# Side chains at the interface of a minibinder and a Pol polyprotein

Target, the Trichinellida retrovirus-related Pol polyprotein from transposon TNT 1-94 (possibly a single domain): MDFKLQVDKLGSASNWSRWKRQIQLVLRHHAVLVVATGKKVAPMAPPAGSNAENFKKHEEALKAFEKEDTLAQLILVSSMNDANVELTATSKSSAEIWQKLTAVYEQSSGQRVDRLMEEFFKCAKAETEDMASFNKQSGCP

Starting minibinder, 76 residues: SKVNFDEEEEEFKKEIKDLSPSHQEQYLNMFRILRSFLEASAKAGGYYSEEDFRKRLKLLIELAEEQFKEEEAKKQ

Modelled complex:
């Protein structure tokens, strides 16, 4: 599968709107936009007591969803610079990647976005170094 | 439980060696995207297990196989 996109990689707030428009077209072309935006979610497990055929149908549906989500993740990750890959790297799904990028880039001006990214990286470092010493929430004046 | 991605990439190259050069490149590109994301996860203090790596790699291989089948169908 060739992931050579004709899209400049997401770098900062300055190219967010253009990148979002273009990457949504790519995701739609591959029929995974609804997965990436969270409109299509993983199928729910069958109720307890369901027969073996219902569990088999669920397993097949879940695998199909997981393939779609994997493709969406590959498209998103291949279209981002290293800083944005690091920002989203703890995500478990394409929808989670999308939610994190949207939270950073759509909610505020570039200056506020830069500040939020700085706090995100500080919290991640503190957790890595010493989980027991993480006492204070954000908000250093 | 730490995955050695250099060793895994070399093993993956051996596994795809019988494919066409174009398909080998496509598989390797997909592998390297997965590798970069998981390496970034570890650097950011995130977590991936060897089981999670194996599951993601299996899905990646299945995606590539489906793409190759679609490409062959279009050449008819």
């Amino acid at each position: 599968m060739d992931f050579k996109l004709q899209v400049d990689k997401l770098g900062s707030a300055s190219n967010w709107s253009r990148w979002k428009r273009q990457i949504q077209l790519v995701l739609r072309h591959h029929a995974v936009l609804v997965v990436a935006t969270g409109k299509k979610v993983a199928p729910m497990a069958p109720p307890a007591g369901s027969n073996a055929e219902n569990f088999k149908k669920h397993e097949e549906a879940l695998k199909a969803f997981e393939k779609e989500d994997t493709l969406a993740q590959l498209i998103l990750v291949s279209s981002m610079n290293d800083a944005n890959v690091e920002l989203t790297a703890t995500s478990k799904s394409s929808a989670e990647i999308w939610q994190k990028l949207t939270a950073v880039y759509e909610q505020s001006s570039g200056q506020r976005v830069d500040r939020l990214m700085e706090e995100f990286f500080k919290c991640a470092k503190a957790e890595t170094e010493d989980m027991a010493s993480f006492n204070k929430q954000s908000g250093c004046p | 439980s730490k995955v050695n991605f250099d060793e895994e990439e070399e093993e993956f190259k051996k596994e795809i060696k019988d494919l066409s050069p174009s398909h080998q490149e496509q598989y390797l590109n997909m592998f390297r995207i997965l590798r970069s994301f998981l390496e970034a996860s570890a650097k950011a203090g995130g977590y991936y297990s060897e089981e999670d790596f194996r599951k993601r790699l299996k899905l990646l291989i299945e995606l590539a196989e489906e793409q190759f089948k679609e490409e062959e169908a279009k050449k008819q």

The site is largely helical. Initially, binder helix 2 covers a hydrophobic target patch around Leu74, Val77 and Ala89, while helix 3 faces the target's charged Lys63, Glu66 and Lys67. All structures and binding outcomes here come from computation, not from experiment.

## Trial 1

What happens with Q26M in binder helix 2 and E66W in helix 3?

Prediction: The variant is predicted to bind far worse. Binder Gln26 loses the amide that hydrogen-bonds to the backbone of target Met1, and binder Glu66 loses the charge that pairs with target Lys67. The variant cannot be placed reliably, and neither swap can be blamed alone.

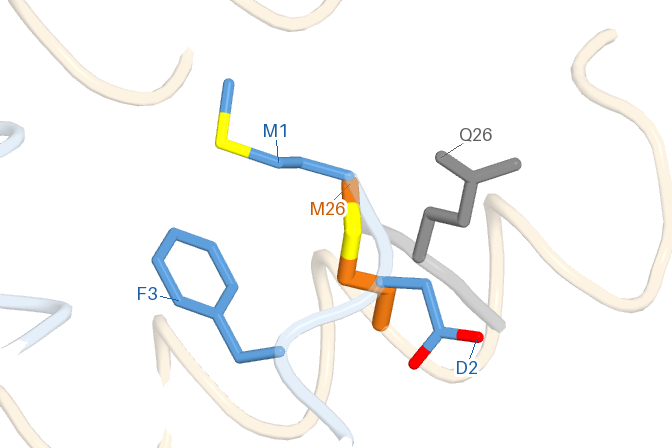
Q26M overlaid on the earlier pose near target Met1, Asp2 and Phe3, with the old side chain gray, the new one orange and target residues blue. Only one of the repeated predictions is pictured each time, with dashes for its possible hydrogen bonds; the text goes by what most predictions agree on, which may be fewer bonds.

## Trial 2

How does M30Y, in helix 2, fare?

Prediction: It outperforms the start in silico and becomes the best design so far. Binder Met30 rests against target Phe3, whereas Tyr30 meets target Leu74, a plausible partner for an aromatic ring. The binder also shifts, bringing its Tyr47 onto target Thr90 and its Lys58 away from the like-charged target Lys63, while giving up contact with target Ile97. The gain may be partly indirect.

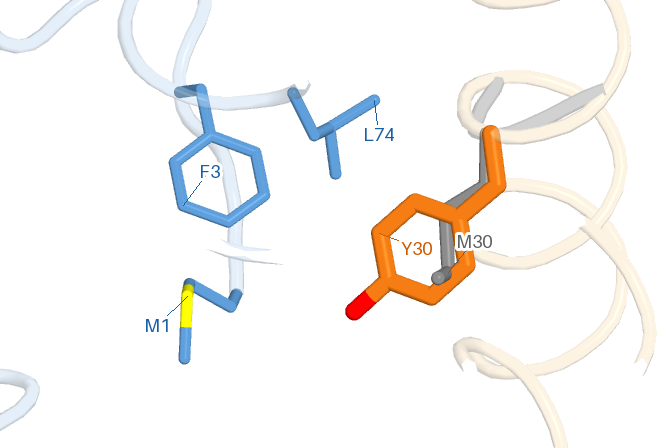
M30Y with target Met1, Phe3 and Leu74.

## Trial 3

What follows from F37L in helix 2 with L63F in helix 3?

Prediction: Predicted affinity is far lower than for the best design so far. Before the swaps, binder Phe37 contacts target Val77 and binder Leu63 contacts target Leu71; afterward, no dependable arrangement emerges. Both positions remain hydrophobic, so shape may be the problem at either.

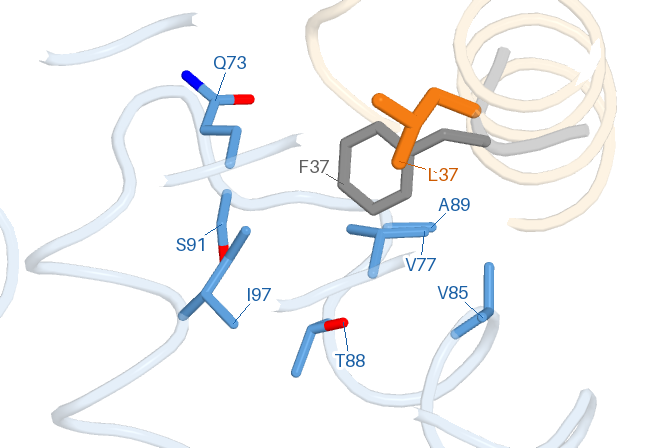
F37L amid target residues including Gln73, Val77 and Ala89.

## Trial 4

What does A40K do in helix 2?

Prediction: Predicted binding is much weaker. Binder Ala40 only grazes target Ala89, while Lys40 reaches target Val85 and Glu86 and forms a salt bridge with Asp82. However, binder Tyr47 leaves target Thr90 and Lys92, and binder Arg56 loses its hydrogen bond to the Lys92 backbone. These losses may outweigh the new contacts.

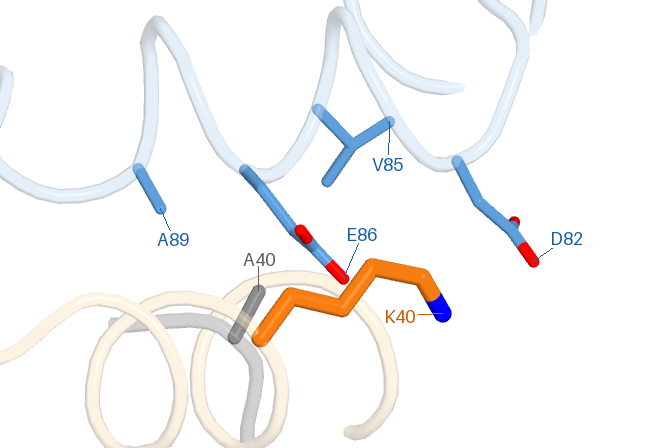
A40K with target Asp82, Val85, Glu86 and Ala89.

## Trial 5

How does the design respond to L59N in helix 3?

Prediction: It is far inferior by the score. Binder Leu59 lies against target Lys63, Glu66 and Lys67. Asn59 keeps Lys67 and hydrogen-bonds to target Thr70, but the salt bridge from binder Glu62 to Lys67 disappears. Leucine probably suits the carbon stems of these charged residues better than a polar amide does.

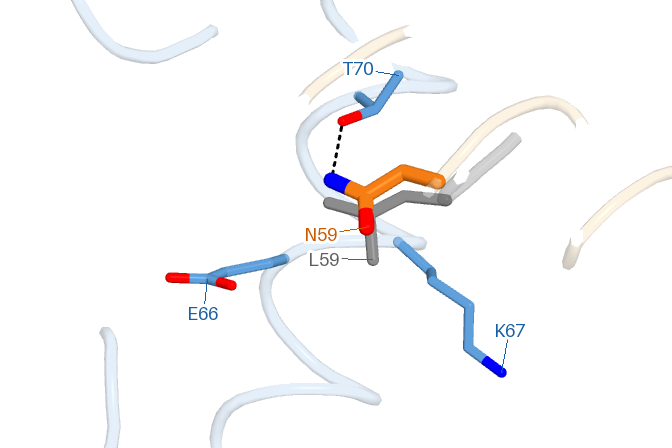
L59N near target Glu66, Lys67 and Thr70, with the old binder overlaid on the new pose.

## Trial 6

What comes of combining E62D and E66L in helix 3?

Prediction: The pair underperforms badly in silico. Binder Glu62 forms salt bridges with target Lys63 and Lys67, and binder Glu66 also pairs with Lys67. The variant has no trustworthy pose, but shortening one acid and removing the other could disrupt this charge pairing.

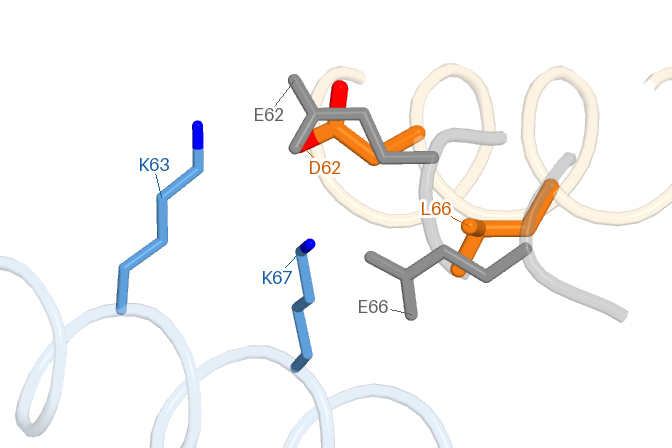
E62D and E66L overlaid on the earlier pose beside target Lys63 and Lys67.

## Trial 7

How do L59G and Q67N, both in helix 3, affect the design?

Prediction: Predicted affinity is much lower, and the binder's placement becomes uncertain. Binder Gln67 has no stable partner to lose, whereas glycine removes the Leu59 side chain lying along target Lys63, Glu66 and Lys67. Glycine also tends to destabilize helices, making L59G the likelier cause, though it is not tested alone.

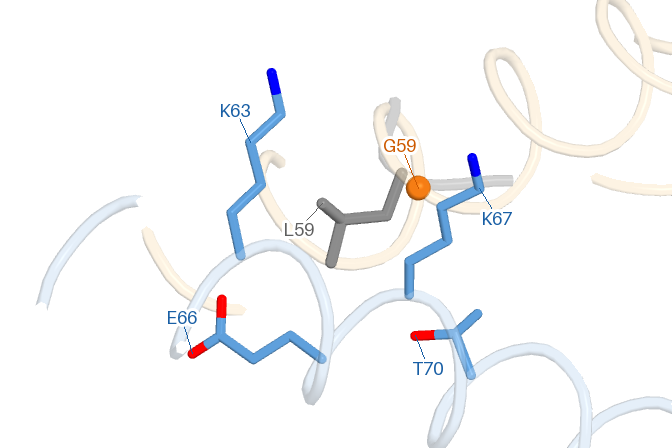
L59G with target Lys63, Glu66, Lys67 and Thr70.

## Trial 8

What is the effect of R56N in helix 3?

Prediction: The design is predicted to bind much worse. Binder Arg56 touches target Thr70 and hydrogen-bonds to Gln73 and the Lys92 backbone. The shorter Asn56 bonds only to Thr70, and binder Tyr47 loses target Thr90. New contacts from binder Phe37 to target Ile97 and binder Lys43 to target Glu86 apparently fail to compensate.

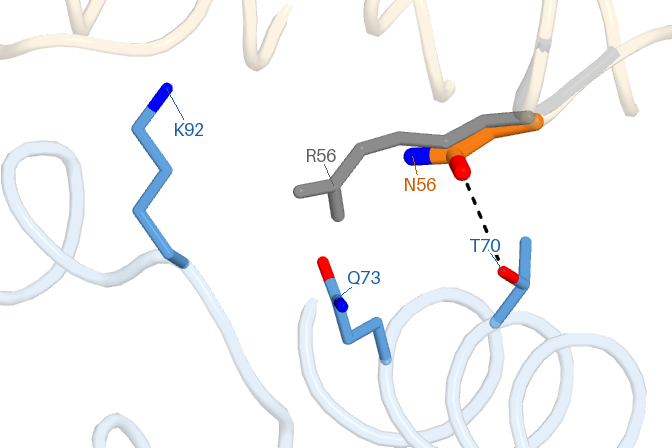
R56N with target Thr70, Gln73 and Lys92.

## Trial 9

What about A40G in helix 2 together with Y47R in the following loop?

Prediction: Predicted binding is far weaker. Binder Gly40, like alanine, only brushes the target. Binder Tyr47 leans on target Thr90 and Lys92, but Arg47 finds no lasting partner. Losing the ring's packing may explain the drop, although glycine could also loosen the helix.

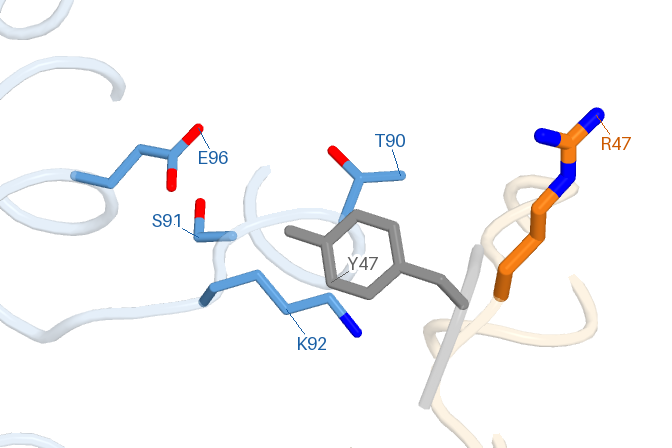
Y47R with target Thr90, Ser91, Lys92 and Glu96.

## Trial 10

What results from F37R in helix 2 plus R56N in helix 3?

Prediction: The pair is superior by the score and joins M30Y in the best design so far. Binder position 37 trades packing against target Val77 for hydrogen bonds to target Gln73 and the Ser91 backbone. Binder Asn56 again bonds to target Thr70 instead of Gln73 and Lys92, while binder Tyr47 now holds Lys92 through a backbone hydrogen bond rather than packing. Since R56N alone underperforms, F37R makes the difference in this background, perhaps by taking over the Gln73 bond.

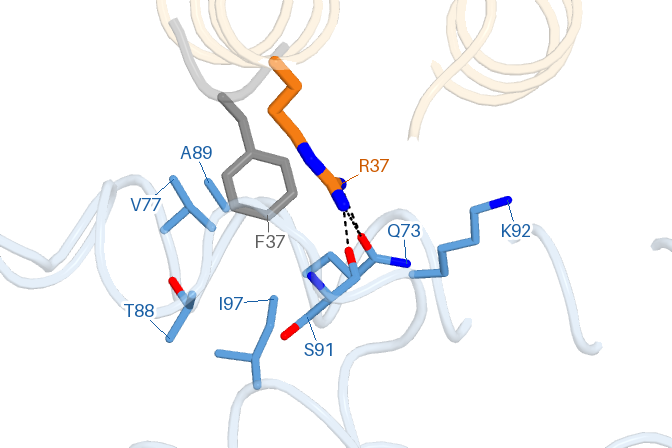
F37R amid target residues including Gln73, Val77 and Ser91.

## Trial 11

How does Q26E, in helix 2, compare?

Prediction: Predicted affinity is about the same, and the swap is not kept. Binder Gln26 has no persistent target contact at this stage, and Glu26 merely skims target His30, so the added charge probably has little to act on.

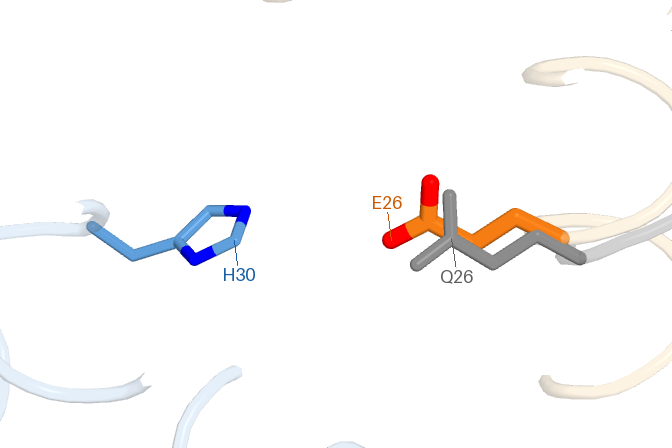
Q26E with target His30.

## Trial 12

What happens when R37E in helix 2 accompanies K74S in helix 3?

Prediction: The variant is far inferior by the score, with no reliable pose. Beforehand, binder Arg37 hydrogen-bonds to target Gln73 and the Ser91 backbone, and binder Lys74 to the backbone of target Met1. Glutamate lacks arginine's reach and hydrogen-bond donors, a plausible cause that this pairing cannot isolate.

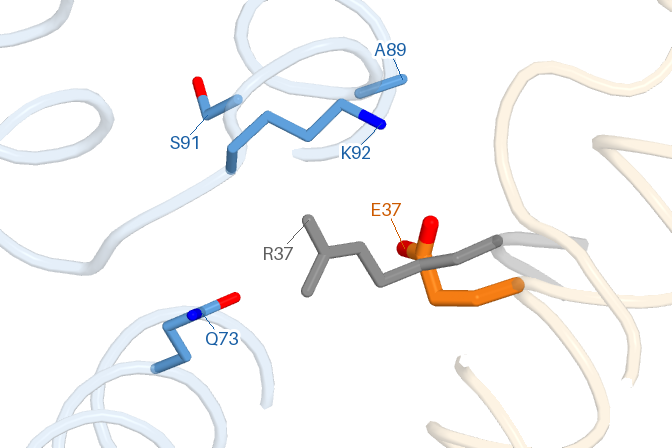
R37E with target Gln73, Ala89, Ser91 and Lys92.

## Trial 13

What does K74E do near the end of helix 3?

Prediction: Predicted binding is essentially unchanged, so binder Lys74 stays. Glu74 rests against target Met1 instead of bonding to its backbone. Binder Ser22 gains a hydrogen bond to target Asp2, but binder Glu71 also approaches that acid. These effects may be small or may cancel.

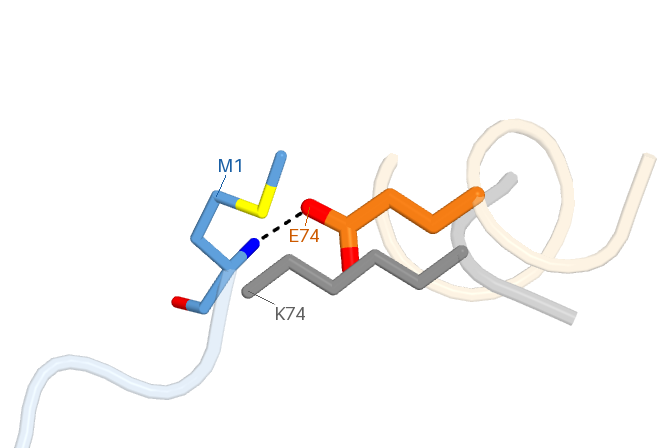
K74E with target Met1.

## Trial 14

How does A40R fare in helix 2?

Prediction: Predicted affinity is higher, making this the best design so far. Binder Ala40 has no consistent partner here, whereas Arg40 lies against target Val85 and Glu86 and forms a salt bridge with Glu86. Unlike lysine in trial 4, it does so without dislodging binder Tyr47. The surrounding design also differs, so the contrast may not reflect side-chain chemistry alone.

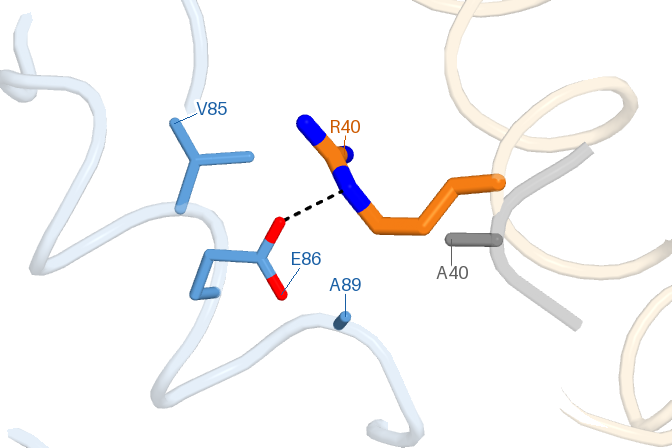
A40R with target Val85, Glu86 and Ala89.

## Trial 15

What follows from L34I in helix 2?

Prediction: The variant is predicted to bind worse. Binder Leu34 sits against target Leu74, which Ile34 hardly reaches. Isoleucine is the same size but branches nearer the backbone, probably putting its bulk in a less useful place.

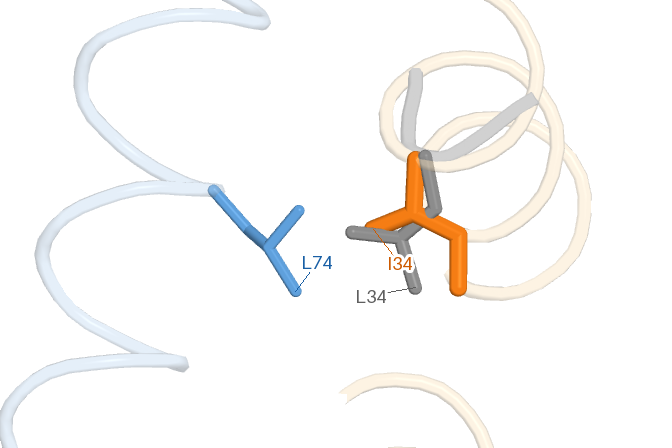
L34I with target Leu74.

## Trial 16

What is the effect of I33R in helix 2 with L60R in helix 3?

Prediction: The pair underperforms by a wide margin in silico and cannot be positioned with confidence. In the best design so far, binder Ile33 nestles among target Leu74, Val77 and Ser78, while binder Leu60 lightly touches Leu74. Burying charge against this mostly hydrophobic patch is probably costly, though either swap could be responsible.

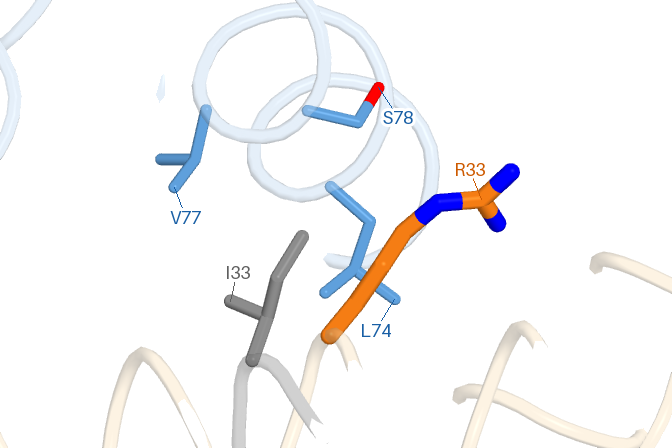
I33R overlaid on the earlier pose beside target Leu74, Val77 and Ser78.

## The final design and what the target wants

The overall best comes from trial 14. It carries M30Y, F37R, A40R and R56N and is predicted to bind far better than the start.

Final sequence: SKVNFDEEEEEFKKEIKDLSPSHQEQYLNYFRILRSRLERSAKAGGYYSEEDFRKNLKLLIELAEEQFKEEEAKKQ

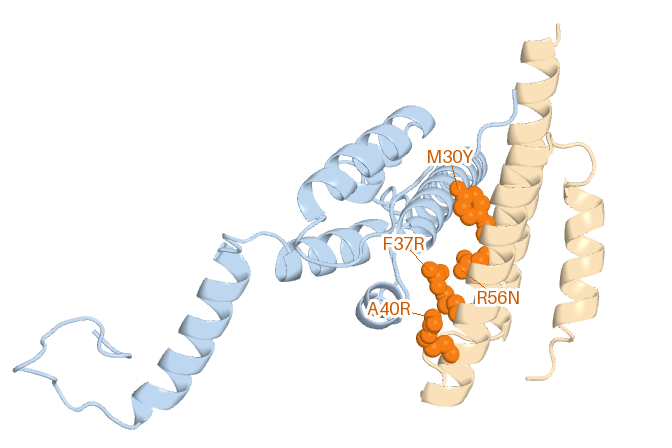
The final complex, with the target pale blue, the binder pale orange and side chains that differ from the start as orange spheres.

The predictions favor a closely fitted hydrophobic center, with binder Tyr30, Ile33, Leu34 and Leu63 covering target Leu71, Leu74 and Val77. Beside it, they favor long, positive side chains: binder Arg37 bonding to target Gln73 when binder position 56 is asparagine, and binder Arg40 pairing with target Glu86. The binder's aromatic Tyr47 holds the target loop at Ala89, Thr90 and Lys92.

Along helix 3, the favored pattern is complementary charge around a nonpolar Leu59. Binder Glu62 and Glu66 face target Lys63 and Lys67, and binder Lys55 pairs with target Glu66.

The predictions argue against isoleucine at binder position 34, asparagine at 59, and swaps that dislodge binder Tyr47 or leave target Gln73 without a partner. Paired swaps suggest, less firmly, avoiding charge in the hydrophobic center and keeping the helix 3 glutamates intact. A new salt bridge or hydrogen bond has to be weighed against the contacts it displaces.